# Editing a minibinder against a WXG100 protein

Our target was a WXG100 family type VII secretion target from Bacillaceae.

Target sequence: MGGKKVEISGYERTNAIQYAKQIEDGVKDSLERAQNLKAKVVSSHWHGKTYNAFLSYLELLIEFNQDMANALEDHTKAITTLDENIESFTNTNEVRVIKNL

Starting binder: DDDDEELKKEMIKFVKQAKALSTAAITILEIIIDALESDKKAKEEAGDDEEVKKQIKDLEEFLKLMKELYEDYKEYRKQLSELLKIIKNQ

The two are predicted to dock like this:
Amino acid sequence: MGGKKVEISGYERTNAIQYAKQIEDGVKDSLERAQNLKAKVVSSHWHGKTYNAFLSYLELLIEFNQDMANALEDHTKAITTLDENIESFTNTNEVRVIKNL
Amino acid sequence: DDDDEELKKEMIKFVKQAKALSTAAITILEIIIDALESDKKAKEEAGDDEEVKKQIKDLEEFLKLMKELYEDYKEYRKQLSELLKIIKNQ
């Protein structure tokens, strides 16, 4: 999209929403893959100190991945709210509307 | 308007949080990959029986998957940096 150099508008926010959604989907995909890997490791016959350390780090990675997905979801909620406020103002032709956020 | 600026500040906050988490995930992945490579090397030096060979094959599979995740997180961090620039340039 060639509008990145112009003032942020509904046009630029729509592109930001799409880009953020692509990142969010990728992160959730990586979360699922990490969870599947953990299941494979837990069901294996591998044990010992190295196994326990690896599993602990993998569990921490899964936690970071989940928190990252949550932050991206919160971003999407914020930008979606902004879009709705702008459309409501434009469509209703209201003189002054106090935004609910 | 001021409401738009406040929402943009919230968007920036959440993208910055995601970027910081991607950096932490990249660091953890580097630790995990180094640990798996060290364990694989130790098993390669310890012996040649068939059980050790099976363990090495399992570690190679885990390493491949962890390296794929590592590259994914580096790409996510790059994309988040670009998104942050887009939001801030408004």

Every structure and outcome here was computed from models of the interface, not measured.

## Round 1: L21I

We began in the binder's first helix with L21I, and predicted affinity hardly moved. Leucine had rested against target D67 and M68; isoleucine kept both and added F64, to no evident advantage. The starting design remained our parent, the best so far.

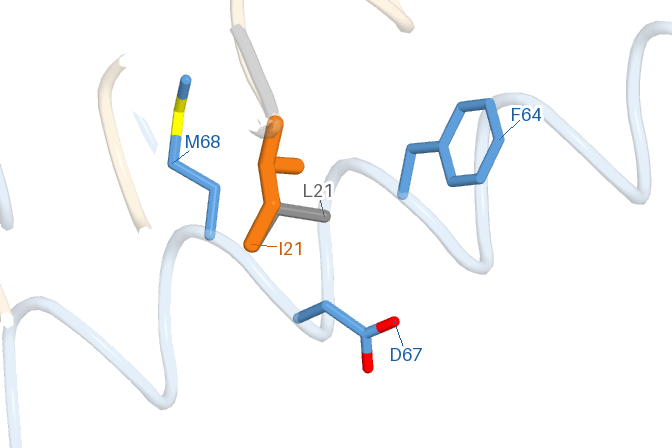
L21I is shown with the old side chain gray, the new one orange, and target F64, D67 and M68 blue. Throughout, dashed lines are the polar contacts of just the one model drawn; a bond that most other predictions lack is treated as absent in the text.

## Round 2: Y76L

On the second helix, Y76L was predicted to impair binding. Tyrosine had covered target G26, V27, S30 and M68, hydrogen-bonding to S30 and the G26 backbone. The variant could not be placed reliably, so we could only infer that losing the ring and hydroxyl mattered.

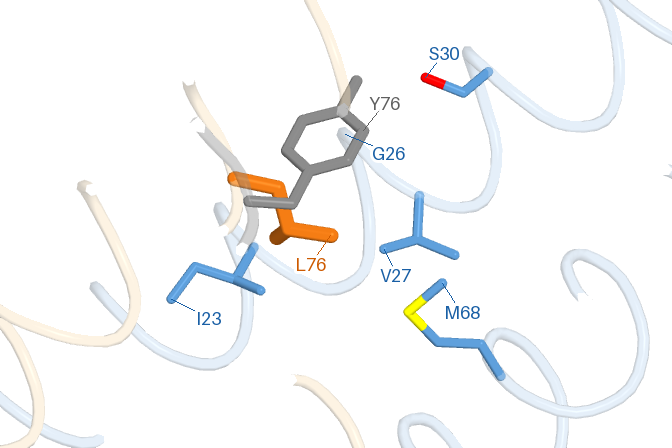
Y76L appears beside target G26, V27, S30 and M68.

## Round 3: Q79V

A turn further along, Q79V decreased predicted affinity. Glutamine had lain against target Y19 and I23. Valine is shorter and less suited to a helix, but without a trustworthy model of the complex, that explanation stayed tentative.

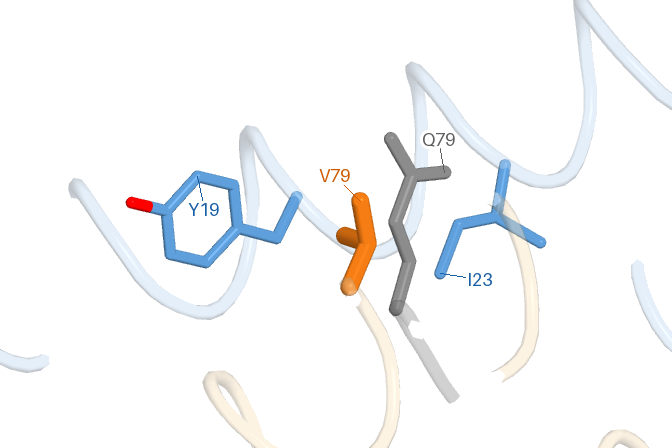
Q79V is drawn with target Y19 and I23.

## Round 4: L83K

L83K was predicted to be deleterious. Late in the second helix, leucine had nestled among target A16, Y19, A20 and I23. This largely nonpolar patch probably disfavored a charge, although the variant's binding geometry was uncertain.

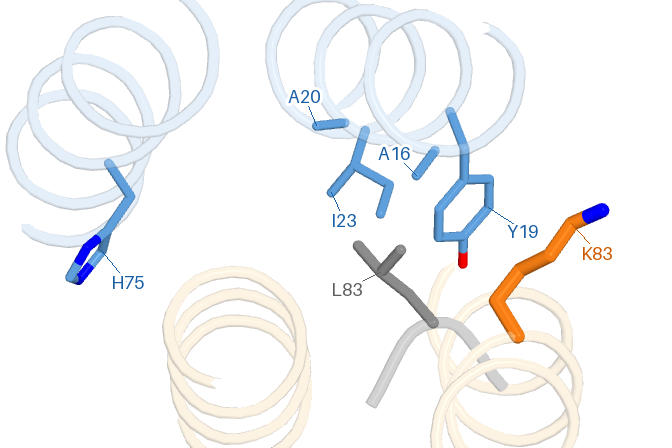
L83K is shown among target A16, Y19, A20 and I23.

## Round 5: L21V

Back on the first helix, L21V was predicted to be neutral. Like isoleucine, valine kept target D67 and M68 and added F64. These aliphatic side chains seemed interchangeable here.

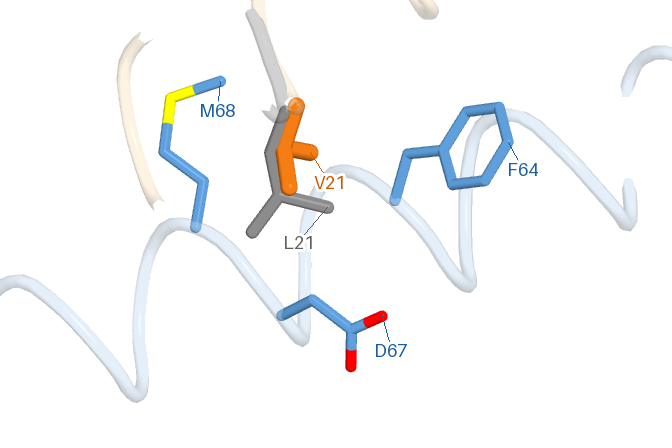
L21V appears with target F64, D67 and M68.

## Round 6: A18L

With A18L, predicted affinity fell. The small first-helix alanine had sat against target L72, perhaps leaving no room for leucine. No dependable arrangement emerged to confirm that, and our parent was still the starting design.

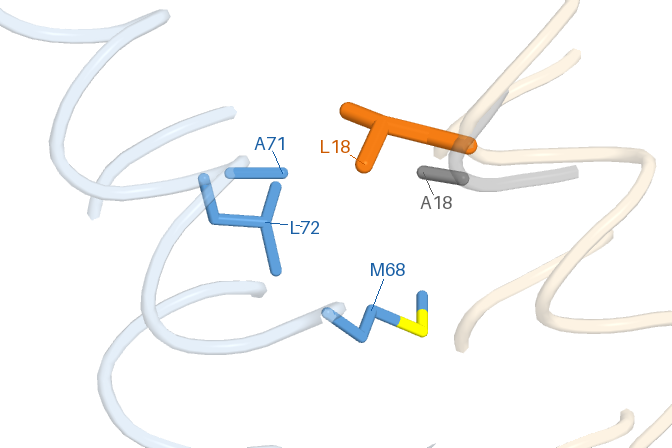
A18L is drawn beside target M68, A71 and L72.

## Round 7: D39S

D39S left predicted affinity about where it was. Aspartate, late in the first helix, had leaned on target T50, whereas serine only grazed it. That contact apparently counted for little in this parent.

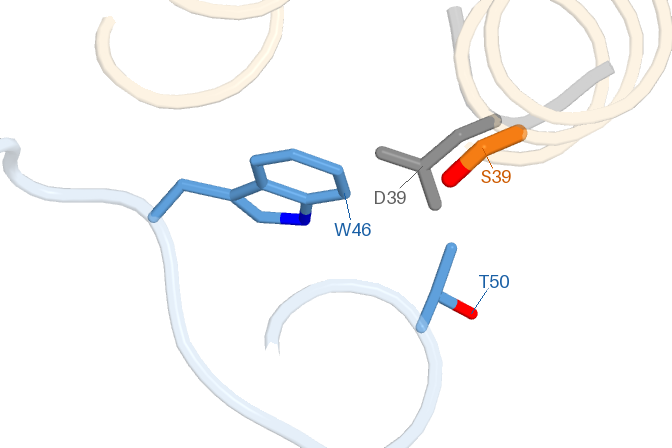
D39S is shown near target W46 and T50.

## Round 8: L21N

L21N greatly increased predicted affinity and gave us a new parent. Where leucine had touched target D67 and M68, asparagine kept only M68. Elsewhere, binder L7 gained target T81, and binder M11 gained target A78. Since isoleucine and valine had made little difference, a small polar residue may have let the helix settle differently.

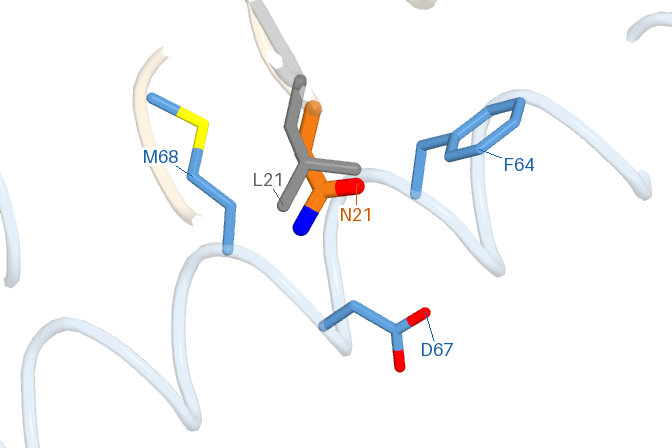
L21N appears alongside target F64, D67 and M68.

## Round 9: L80F

L80F was predicted to impair binding severely. On the second helix, leucine had met target I23, and phenylalanine reached M68 and L72 as well. But binder S22 lost target M68, while binder A18 and D4 lost target L72 and L82, respectively. The ring seemingly won its contacts by displacing the first helix.

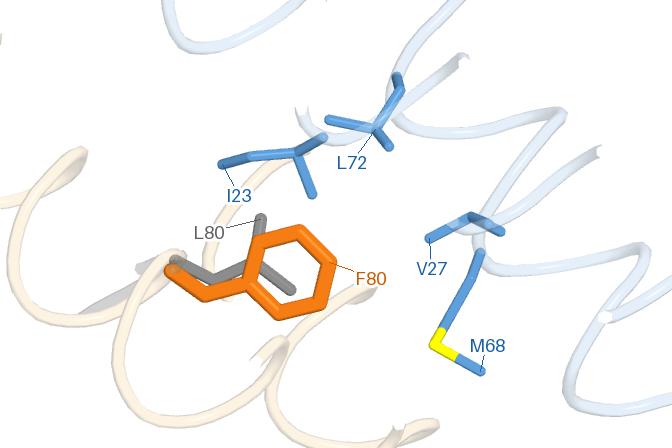
L80F is drawn with target I23, V27, M68 and L72.

## Round 10: Q55I

Predicted affinity was essentially unchanged by Q55I. Early in the second helix, glutamine had skimmed target H45, while isoleucine lay against W46. The new hydrophobic contact brought no clear gain, so glutamine stayed.

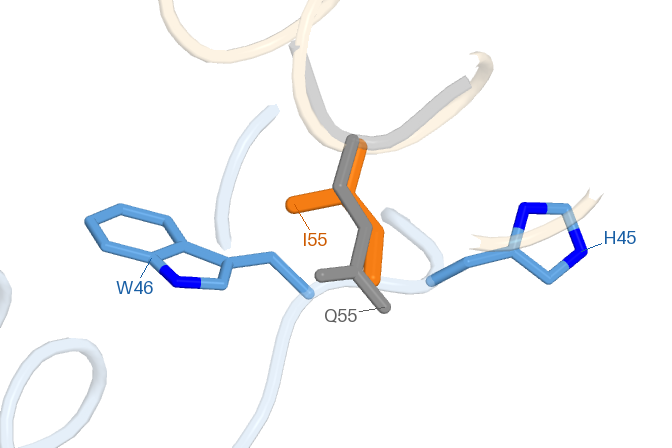
Q55I is shown beside target H45 and W46.

## Round 11: S22M

S22M sharply decreased predicted affinity. Both side chains touched target M68 from the first helix, but their neighbors shifted: binder Y76 lost M68, and binder Y73 traded packing against target N65 for L61. Methionine probably crowded the area, and a new contact between binder L83 and target H75 did not compensate.

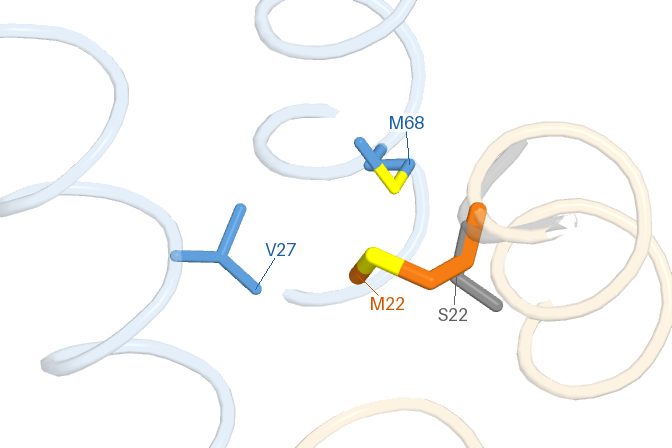
S22M appears with target V27 and M68.

## Round 12: L29Y

L29Y, midway along the first helix, was predicted to be strongly deleterious. Tyrosine met target L61, as leucine had. Binder L69 gained target R33 and A34, but binder I31 lost target Y57, suggesting that the extra bulk pushed this stretch of helix away.

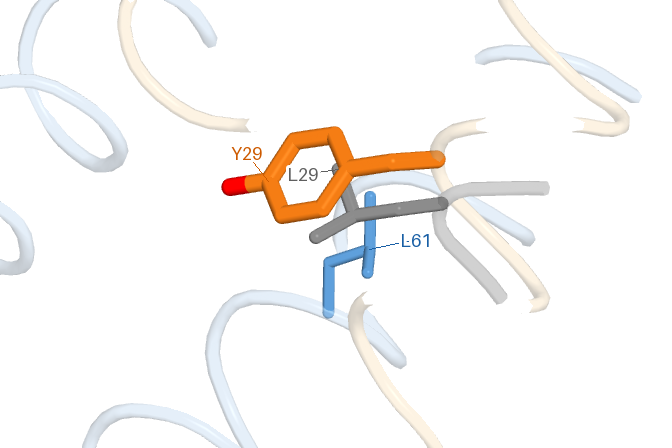
L29Y is drawn next to target L61.

## Round 13: I32A

I32A was predicted to improve binding greatly and joined L21N in the parent. Alanine still touched target F54 and Y57, as isoleucine had. Meanwhile, binder A25, D39 and Q55 gained target F64, W46 and H45, respectively. Trimming this first-helix side chain plausibly let the surrounding surfaces draw together.

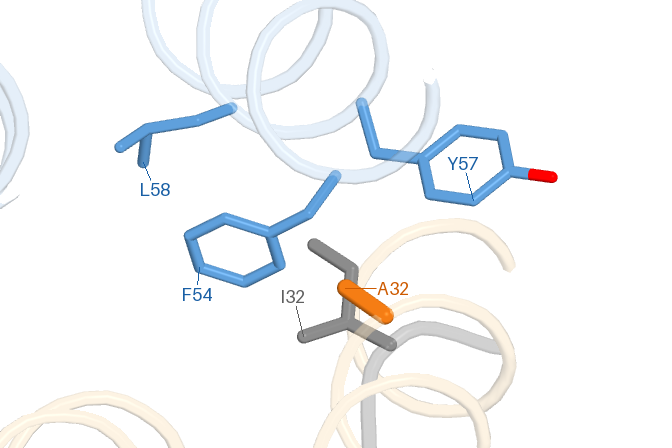
I32A is shown with target F54, Y57 and L58.

## Round 14: A32V

At the same position, A32V lowered predicted affinity steeply. Valine retained target F54 and Y57, yet binder A25 and D39 lost their new packing, and binder D4 lost a hydrogen bond to target N85. Valine and isoleucine both branch near the backbone, where space was apparently tight. Alanine stayed.

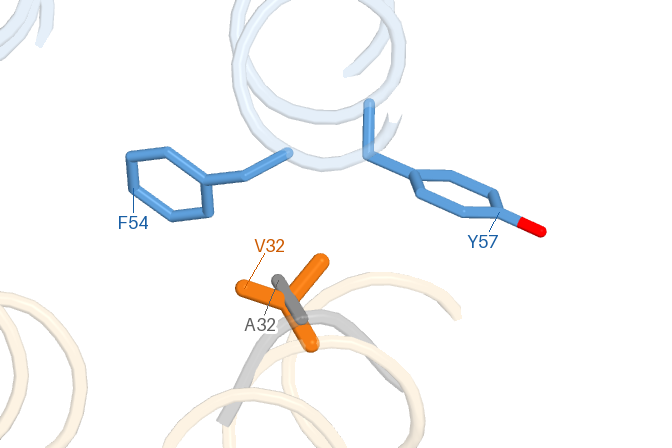
A32V appears beside target F54 and Y57.

## Round 15: D39M

D39M brought a large decrease in predicted affinity. By now, aspartate was hydrogen-bonding to target W46 and T50. Methionine merely rested on T50, and distant contacts went too, including those of binder L7 and M11 with target A78. Given serine's earlier tolerance, the long nonpolar chain was the likelier problem than the missing charge.

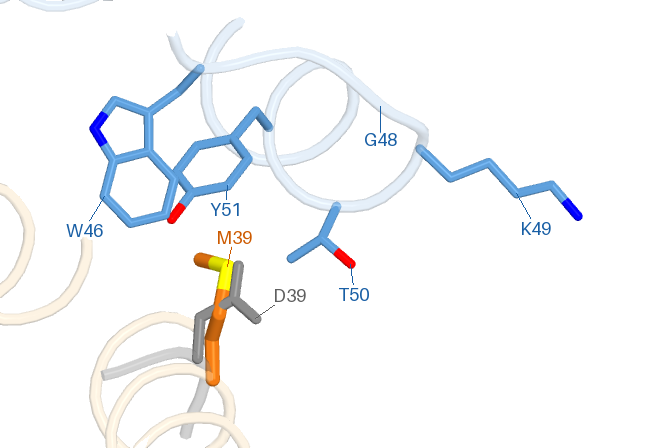
D39M is drawn among target W46, G48, K49, T50 and Y51.

## Round 16: L29S

L29S was predicted to be beneficial and was carried forward. Serine only brushed target L61, which leucine had pressed against, and binder M66 now reached it. Binder N21 and L65 also gained target D67 and K40, respectively, although binder A25 lost target F64 and binder D4 its bond to target N85. Taken with the tyrosine result, this suggested that less bulk fitted better.

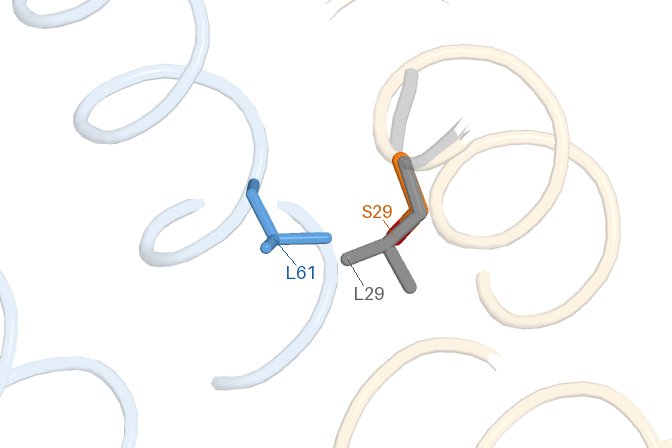
L29S is shown next to target L61.

## Round 17: F14N

F14N was predicted to be neutral, and the parent stood. Like phenylalanine, asparagine lay against target D74 and H75 from the first helix. It added a hydrogen bond to the D74 backbone, while the backbone of binder M11 bonded to H75. Those polar contacts may have offset the lost ring.

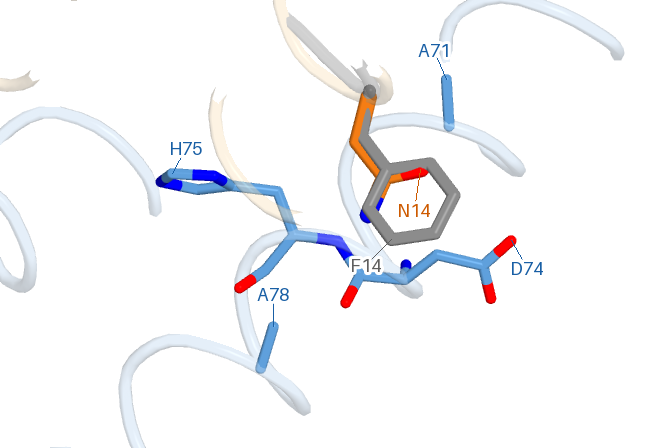
F14N appears with target A71, D74, H75 and A78.

## Round 18: D39S

On the current parent, D39S made no appreciable difference to predicted affinity. Serine gave up aspartate's contacts with target T50 but preserved the hydrogen bond and packing with W46. A short polar side chain seemed sufficient, though the edit was not retained.

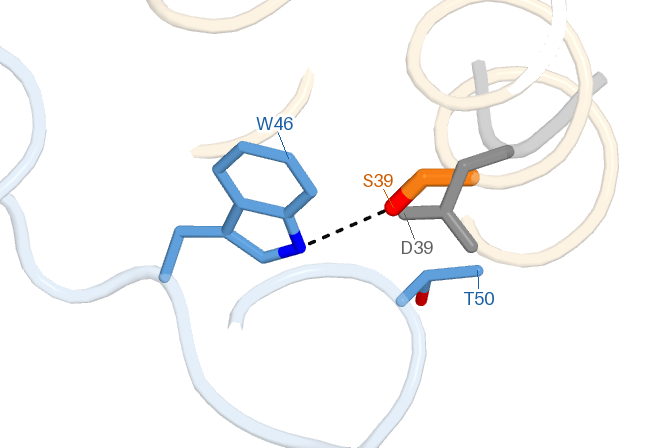
D39S is drawn beside target W46 and T50.

## Round 19: M66L

With M66L, predicted affinity held roughly steady. From the second helix, methionine had spanned target L37, F54 and L61, whereas leucine reached only F54. The contacts did not explain why that loss was tolerated, and methionine remained.

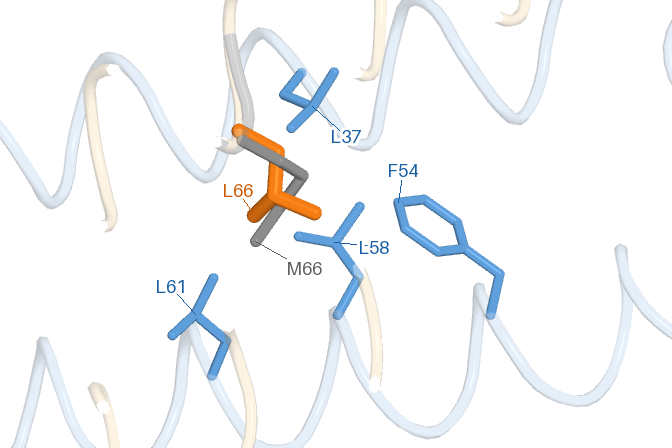
M66L is shown among target L37, F54, L58 and L61.

## What the predictions favored

The best design was L21N+L29S+I32A, with a confidently modelled interface and far higher predicted affinity than the start.

Final binder: DDDDEELKKEMIKFVKQAKANSTAAITISEIAIDALESDKKAKEEAGDDEEVKKQIKDLEEFLKLMKELYEDYKEYRKQLSELLKIIKNQ

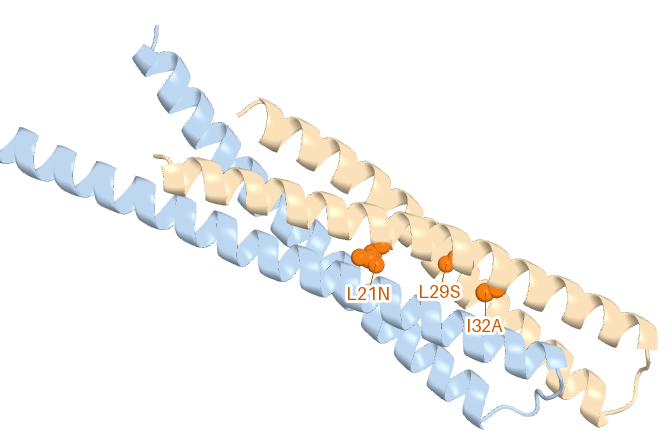
The final complex is shown with the target pale blue, the binder pale orange, and side chains that differ from the start as orange spheres.

So what did this target want? The predictions favored two helices lying along its largely hydrophobic surface. On the binder's second helix, they preferred hydrogen-bonding Y76 at target G26 and S30, with Q79 and nonpolar L83 against target Y19 and I23, although each was compared with just one uncertainly modelled alternative. Binder F62 against target W46, and salt bridges from binder E61 and D72 to target K40 and R33, also lined the interface but went untested.

On the binder's first helix, the predictions favored modest side chains: asparagine at 21 beside target M68, serine at 29 near target L61, alanine at 32 against target F54 and Y57, and aspartate or serine at 39 for target W46. They argued against a positive charge at binder position 83, a long nonpolar chain at 39, and added bulk at 18, 22, 29, 32 or 80. Above all, they appeared to favor side chains that left room for the rest of both helices to reach the target.